# Fitting a minibinder to a YolD-like protein

The target is a YolD-like family protein from Paenibacillus macquariensis, or possibly one domain of it. Its binding site combines an acidic helix with a largely nonpolar patch beside a turn between two strands.

Target sequence: MNAVPKPSGKKSTVSRPKRDDFELEELAEKIGEAKESSKRLRFVVWRNNDLIEGIVTELEPATQRVHIQTRDNGLLKILFIDILRADNIE

The starting binder, a helical protein of 89 residues: MSEERKEILKKARELKKEIKRELKKRGFGVDSEFLMEVFFFVFFHFESNKPDDQDVDEFYKEFKDEYDEEYVELVVRIIKKFLKRLENQ

The predicted pose of the binder on its target:
């Protein structure tokens, strides 16, 4: 056992915009509901200036990826935590 | 189902709190983004199927290179213990 206090465990310091637990839990719930209903959403993704619009087709819990079928850009597999916002398309 | 989803949310929150406590007990810092990955794992897995040890091992493989091995191993053990408790009610 090391005498030095252990760090947080994370190897990277890259930071996303801060979001509280409530916001992230609501995002997860909305994405899960959209997959169940095959509802088309508009996604804002961290470090991606293009809006991504598509249907959530699969949730891959072990890899934390959300599968989004787009009209023009094929199937995208996006890390959940990189999704900053998901809006309804009306 | 809205009621089923609310119950899954409650369980995911309980697990997140338990992991936070165990990390602090052992002198680890708490990485809120990693805890949200665990929350997401539980929440979305229960919407599809009950997670088992193989699902947790796949989660470990995804994150073992992003975080220190001891950190991920501890969290994985807590997840497996939690899931066993749910199985037994």

Every structure and outcome here comes from a computer model's judgement of the interface, and none is measured. Each design is made from and compared with the reference, meaning the best design so far. Mutations are always in the binder, and target residues are labelled as such.

## The flexible tail and the acidic helix

Q: Phe28 sits in a binder loop, resting against Lys6 in the target's tail. What does Phe28 to Trp do?

A: Predicted binding is essentially unchanged, so Phe28 stays. The larger ring keeps target Lys6 and also reaches target Pro7, but the extra contact brings no clear gain.

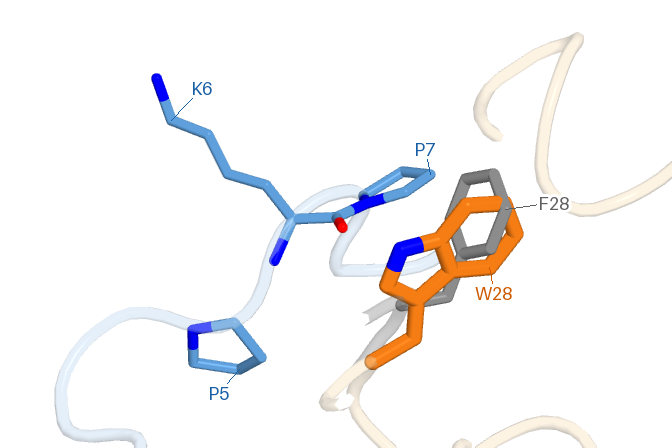
Phe28 to Trp beside target Pro5, Lys6 and Pro7, with the old side chain gray, the new one orange and target residues blue. Each close-up shows one of several predicted models, with close polar atoms joined by dashes; the discussion ignores those that don't recur across predictions.

Q: Met36, on the binder's second helix, lies against target Leu24. How does Met36 to Tyr fare?

A: It is computed to be neutral and is not kept. Tyrosine hydrogen bonds to the backbone of target Leu24 and touches target Leu24, Ala28, Phe80 and Ile81. The contacts do not explain why this broader footprint fails to help.

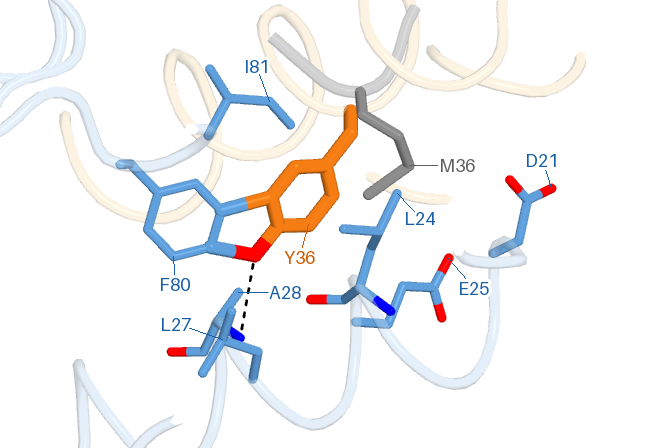
Met36 to Tyr among target residues including Leu24, Ala28, Phe80 and Ile81.

Q: Lys16, on the first helix, forms salt bridges with target Asp21 and Glu25, while Phe39, on the second, leans on that same glutamate. What about Lys16 to Met with Phe39 to Trp?

A: The pair is predicted to weaken binding and is dropped. The model cannot place this binder reliably. Lost charge pairing or the bulkier ring could be responsible, and this design cannot separate them.

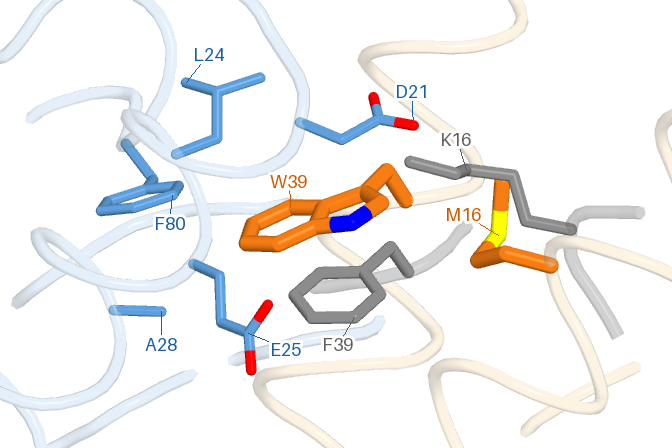
Lys16 to Met and Phe39 to Trp near target Asp21, Leu24, Glu25, Ala28 and Phe80.

Q: Leu9, on the first helix, has no consistent contact with the target. What follows from Leu9 to Gln?

A: The modelled interface holds about level, and the reference stands. Glutamine only grazes target Glu25, which binder Met36 now also touches.

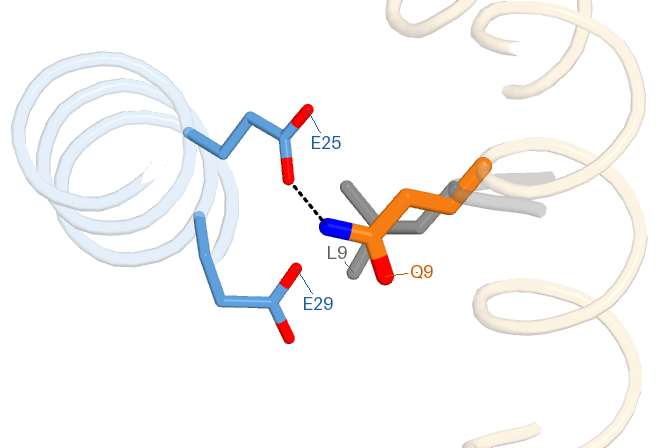
Leu9 to Gln with target Glu25 and Glu29.

## Around the target's turn

Q: Phe44, on the second helix, nestles among target Ala28, Ile31, Leu59 and Pro61. What happens with Phe44 to Glu?

A: The mutation is computed to be unfavorable, and Phe44 remains. No dependable bound arrangement emerges, probably because a carboxylate is costly to bury among nonpolar side chains and cannot replace the ring's packing.

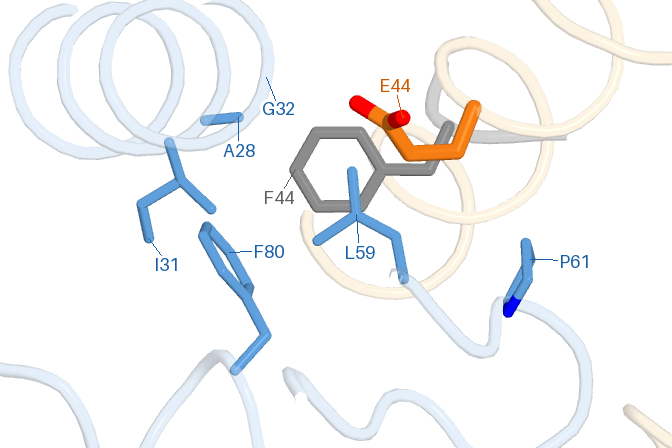
Phe44 to Glu amid target residues including Ala28, Ile31, Leu59 and Pro61.

Q: Glu62, on the third helix, touches target Thr63 and forms a salt bridge with target Arg65. How does Glu62 to Leu compare?

A: The modelled interface improves, and this becomes the reference. Leucine gives up the salt bridge and lies against target Thr63 and Gln64. Elsewhere, binder Arg5 gains target Gly32 and binder Met36 gains target Glu25, while binder Glu37 loses its packing against target Gln64. Nonpolar contact with the turn may be worth more than an exposed ion pair.

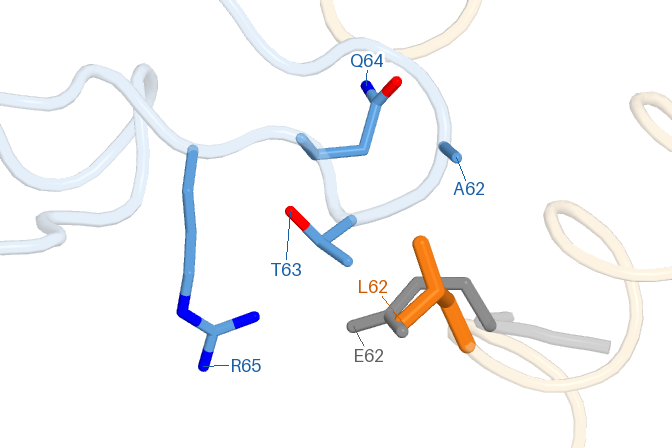
Glu62 to Leu beside target Ala62, Thr63, Gln64 and Arg65.

Q: The binder's Lys64, also on the third helix, just brushes target Lys11. What does Lys64 to Glu bring?

A: It is predicted to weaken binding, so lysine stays. The new residue's backbone hydrogen bonds to target Lys11, and binder Arg5 loses target Gly32. Opposite charges would seem a good match, and these small contact changes do not clearly explain the result.

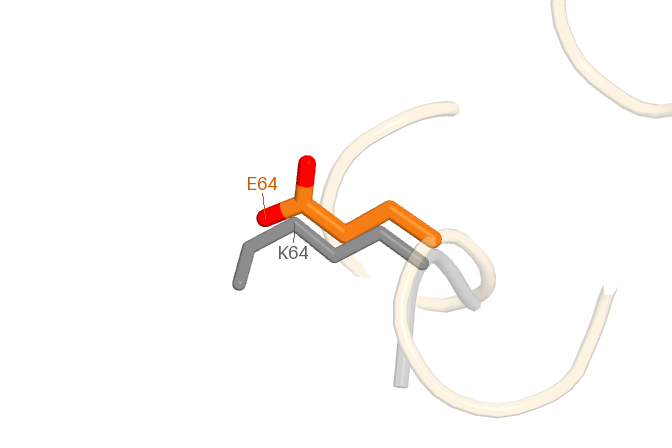
Lys64 to Glu in the binder, with no target residue close enough to be drawn.

## The acidic helix and the edges of the site

Q: In this reference, Leu9 touches target Glu29. The binder's Glu33, on the second helix, forms salt bridges with target Lys10 and Arg16 and contacts target Ile81. What comes of Leu9 to Met with Glu33 to Pro?

A: Together they are predicted to strengthen binding greatly, and both are carried forward. Met9 spans target Glu25 and Glu29, Pro33 makes no lasting contact, and the binder shifts on the target. Binder Arg5, Met36 and Phe40 gain target Glu29, Asp21 and Ile81, respectively. Binder Met36 leaves target Glu25, binder His45 leaves target Pro61, and binder Glu66 loses its backbone hydrogen bond with target Lys11.

Flexible methionine may fit along the glutamates' carbon chains, while proline may let the binder settle differently by releasing the tail. Neither mutation can take the credit alone.

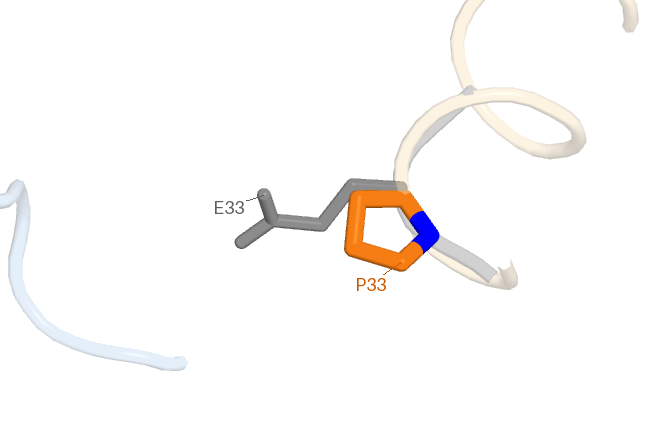
Glu33 to Pro, with the old binder laid onto the new pose and no target residue near enough to draw.

Q: Lys50, in the loop after the second helix, makes glancing contact with target Glu58. What is the effect of Lys50 to Leu?

A: The modelled interface deteriorates sharply, and the mutation is discarded. The binder no longer has a well-defined position. Lysine may supply attraction to this acidic edge without close contact, or help the loop hold its shape.

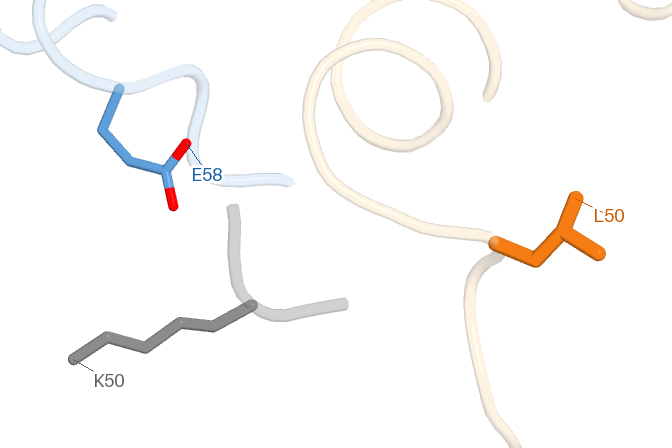
Lys50 to Leu near target Glu58, with the variant laid onto the earlier design's pose.

Q: Met9 lies across target Glu25 and Glu29, and its helix neighbour Arg13 both presses on target Glu25 and forms a salt bridge with it. How about Met9 to His with Arg13 to Lys?

A: This combination is computed to be strongly unfavorable, leaving the reference in place. His9 retains only target Glu29, and Lys13 scarcely reaches target Glu25. Binder His45 regains target Pro61, but binder Arg5 and Leu62 lose target Glu29 and Thr63, respectively. Both mutations loosen the hold on target Glu25, a plausible shared cause.

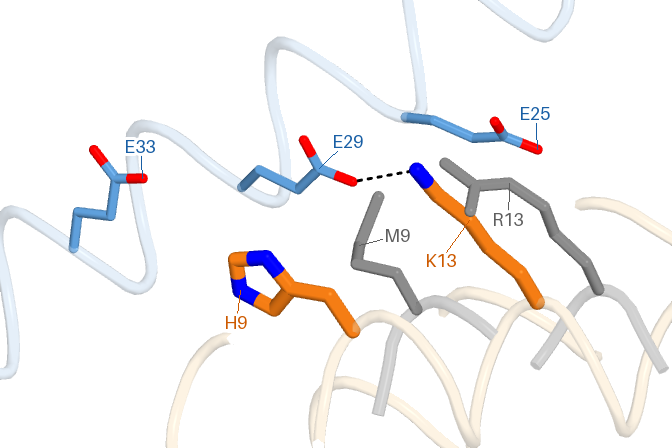
Met9 to His and Arg13 to Lys facing target Glu25, Glu29 and Glu33.

Q: Arg13 pairs with target Glu25, and Lys16 with target Asp21 and Glu25. What do Arg13 to Lys and Lys16 to Val do together?

A: They are predicted to weaken binding severely, and neither is kept. The model finds no convincing placement. Valine cannot form salt bridges and lysine lacks arginine's broad hydrogen-bonding group, so either could disrupt the pairing with the acidic helix.

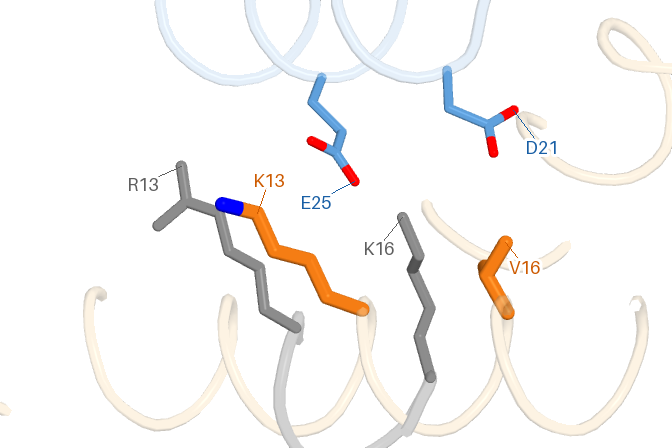
Arg13 to Lys and Lys16 to Val with target Asp21 and Glu25.

## The nonpolar patch and its surroundings

Q: Phe44 now contacts target Leu59, Glu60, Pro61, Gln64, Val66 and Phe80. The binder's loop residue Ser48 hydrogen bonds to target Glu58 and touches target Pro61. Where do Phe44 to Arg and Ser48 to Lys lead?

A: The modelled interface deteriorates greatly, so the reference is retained. No trustworthy complex emerges. A charge at position 44 is the likely problem, as with glutamate earlier, though losing serine's hydrogen bond may contribute.

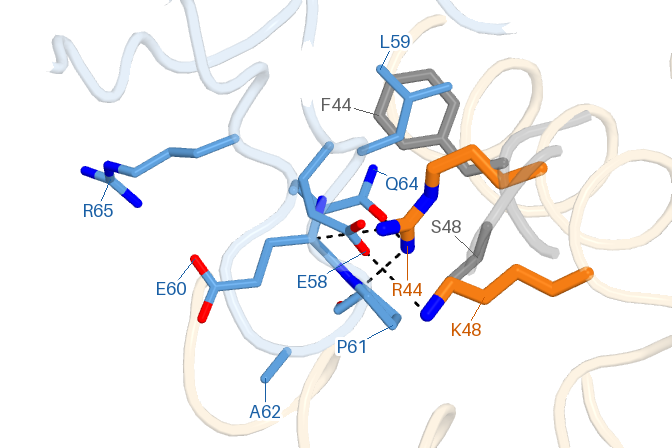
Phe44 to Arg and Ser48 to Lys near target residues including Glu58, Leu59, Pro61 and Gln64.

Q: In the current reference, the loop residue Phe28 has no stable target contact. What does Phe28 to Trp do in this setting?

A: This time it is computed to be favorable and joins the reference. Tryptophan reaches target Lys6. Its size may matter now because it restores a contact that phenylalanine makes unaided in the starting design.

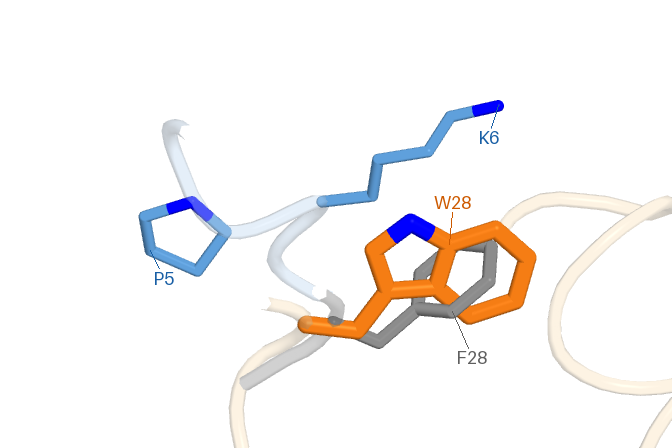
Phe28 to Trp beside target Pro5 and Lys6, with the old binder laid onto the new pose.

Q: Met1, at the binder's tip, has no regular target partner, and Glu37, on the second helix, only skims target Gln64 and Ile81. How do Met1 to Pro and Glu37 to Lys fare?

A: They are predicted to strengthen binding, and both are adopted. Pro1 still has no partner, while the backbone of Lys37 hydrogen bonds to target Gln64. Binder Lys6 gains a salt bridge with target Glu29, and binder Phe40 gains target Ala28 and Gln64. Binder Arg5 loses its hydrogen bond to the backbone of target Gly32, and binder Trp28 and Met36 lose target Lys6 and Leu24, respectively.

A more positive binder plausibly suits this acidic site, although the two mutations are not tested apart.

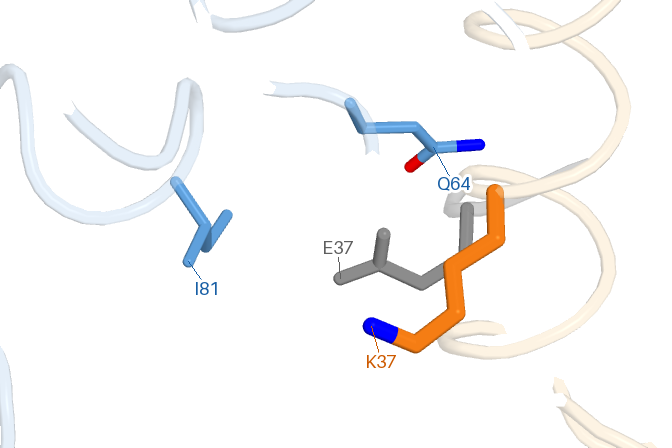
Glu37 to Lys with target Gln64 and Ile81.

Q: Arg5, on the first helix, runs along target Glu29, Gly32 and Glu33 and forms a salt bridge with target Glu36. Phe44 occupies the patch around target Leu59, Pro61, Val66 and Phe80. What about Arg5 to Tyr with Phe44 to Trp?

A: The pair is computed to be highly unfavorable and is set aside. The binder's placement becomes uncertain. Tryptophan may be too large for the patch, or tyrosine may fit poorly against the acidic helix.

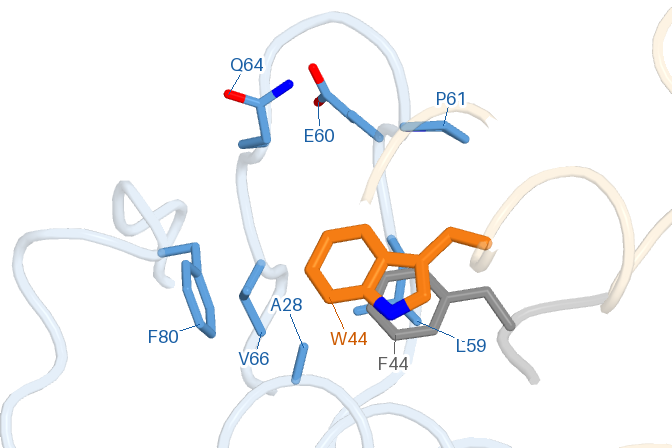
Phe44 to Trp among target residues including Leu59, Pro61, Val66 and Phe80.

Q: With Arg5 making those same contacts, including its salt bridge to target Glu36, what does Arg5 to Leu do?

A: Predicted binding stays about the same, and Arg5 remains. Leucine still touches target Glu29 and Glu33. Binder Ser2 gains a hydrogen bond to target Glu36 and binder Glu47 meets target Glu36 and Leu59, while binder Lys6 loses its salt bridge with target Glu29. Arginine's charge seems dispensable here, which hints that Trp44 is the greater problem in the previous design.

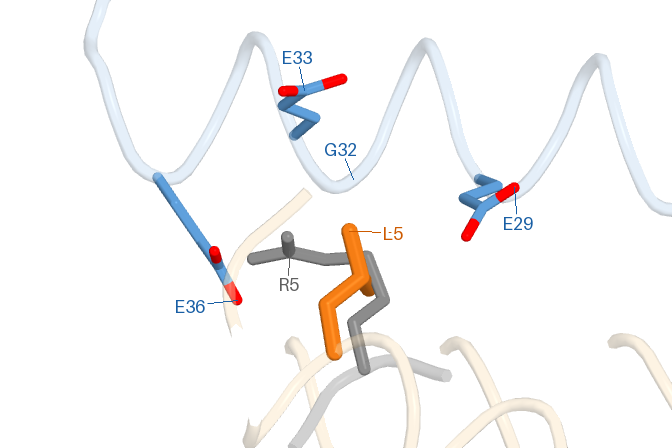
Arg5 to Leu along target Glu29, Gly32, Glu33 and Glu36.

## The whole interface

The best design carries Met1 to Pro, Leu9 to Met, Phe28 to Trp, Glu33 to Pro, Glu37 to Lys and Glu62 to Leu. Its interface is modelled with confidence, and its predicted binding is far better than that of the starting design.

Its sequence: PSEERKEIMKKARELKKEIKRELKKRGWGVDSPFLMKVFFFVFFHFESNKPDDQDVDEFYKLFKDEYDEEYVELVVRIIKKFLKRLENQ

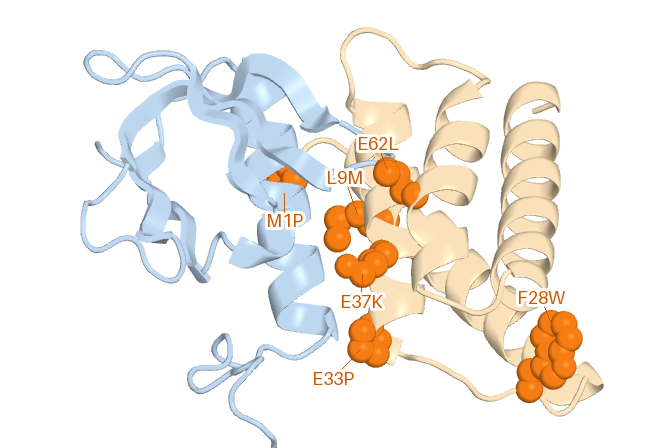
The final complex, with the target pale blue, the binder pale orange and side chains that differ from the start as orange spheres.

The predictions favor an aromatic centre on the binder's second helix. Phe40, Phe41, Phe43 and Phe44 cover the surface from target Leu24 and Ala28 across to target Pro61 and Phe80. Of these, only position 44 is varied, and phenylalanine is preferred: glutamate is unfavorable alone, as are arginine and tryptophan in paired mutations.

Along the acidic helix, the predictions favor binder Arg13 and Lys16 pairing with target Glu25, Lys16 also reaching target Asp21, and Met9 packing alongside. At the turn they favor nonpolar binder Leu62, and near target Glu58 they favor keeping binder Lys50. Binder Pro33 and Lys37 belong to favorable pairs, the benefit of Trp28 depends on context, and positions 5 and 36 tolerate leucine and tyrosine, respectively.

The changes to avoid, on these predictions, are charge and possibly extra bulk at binder position 44, replacing binder Lys50 with leucine or Lys64 with glutamate, and mutations that give up the salt bridges to target Glu25.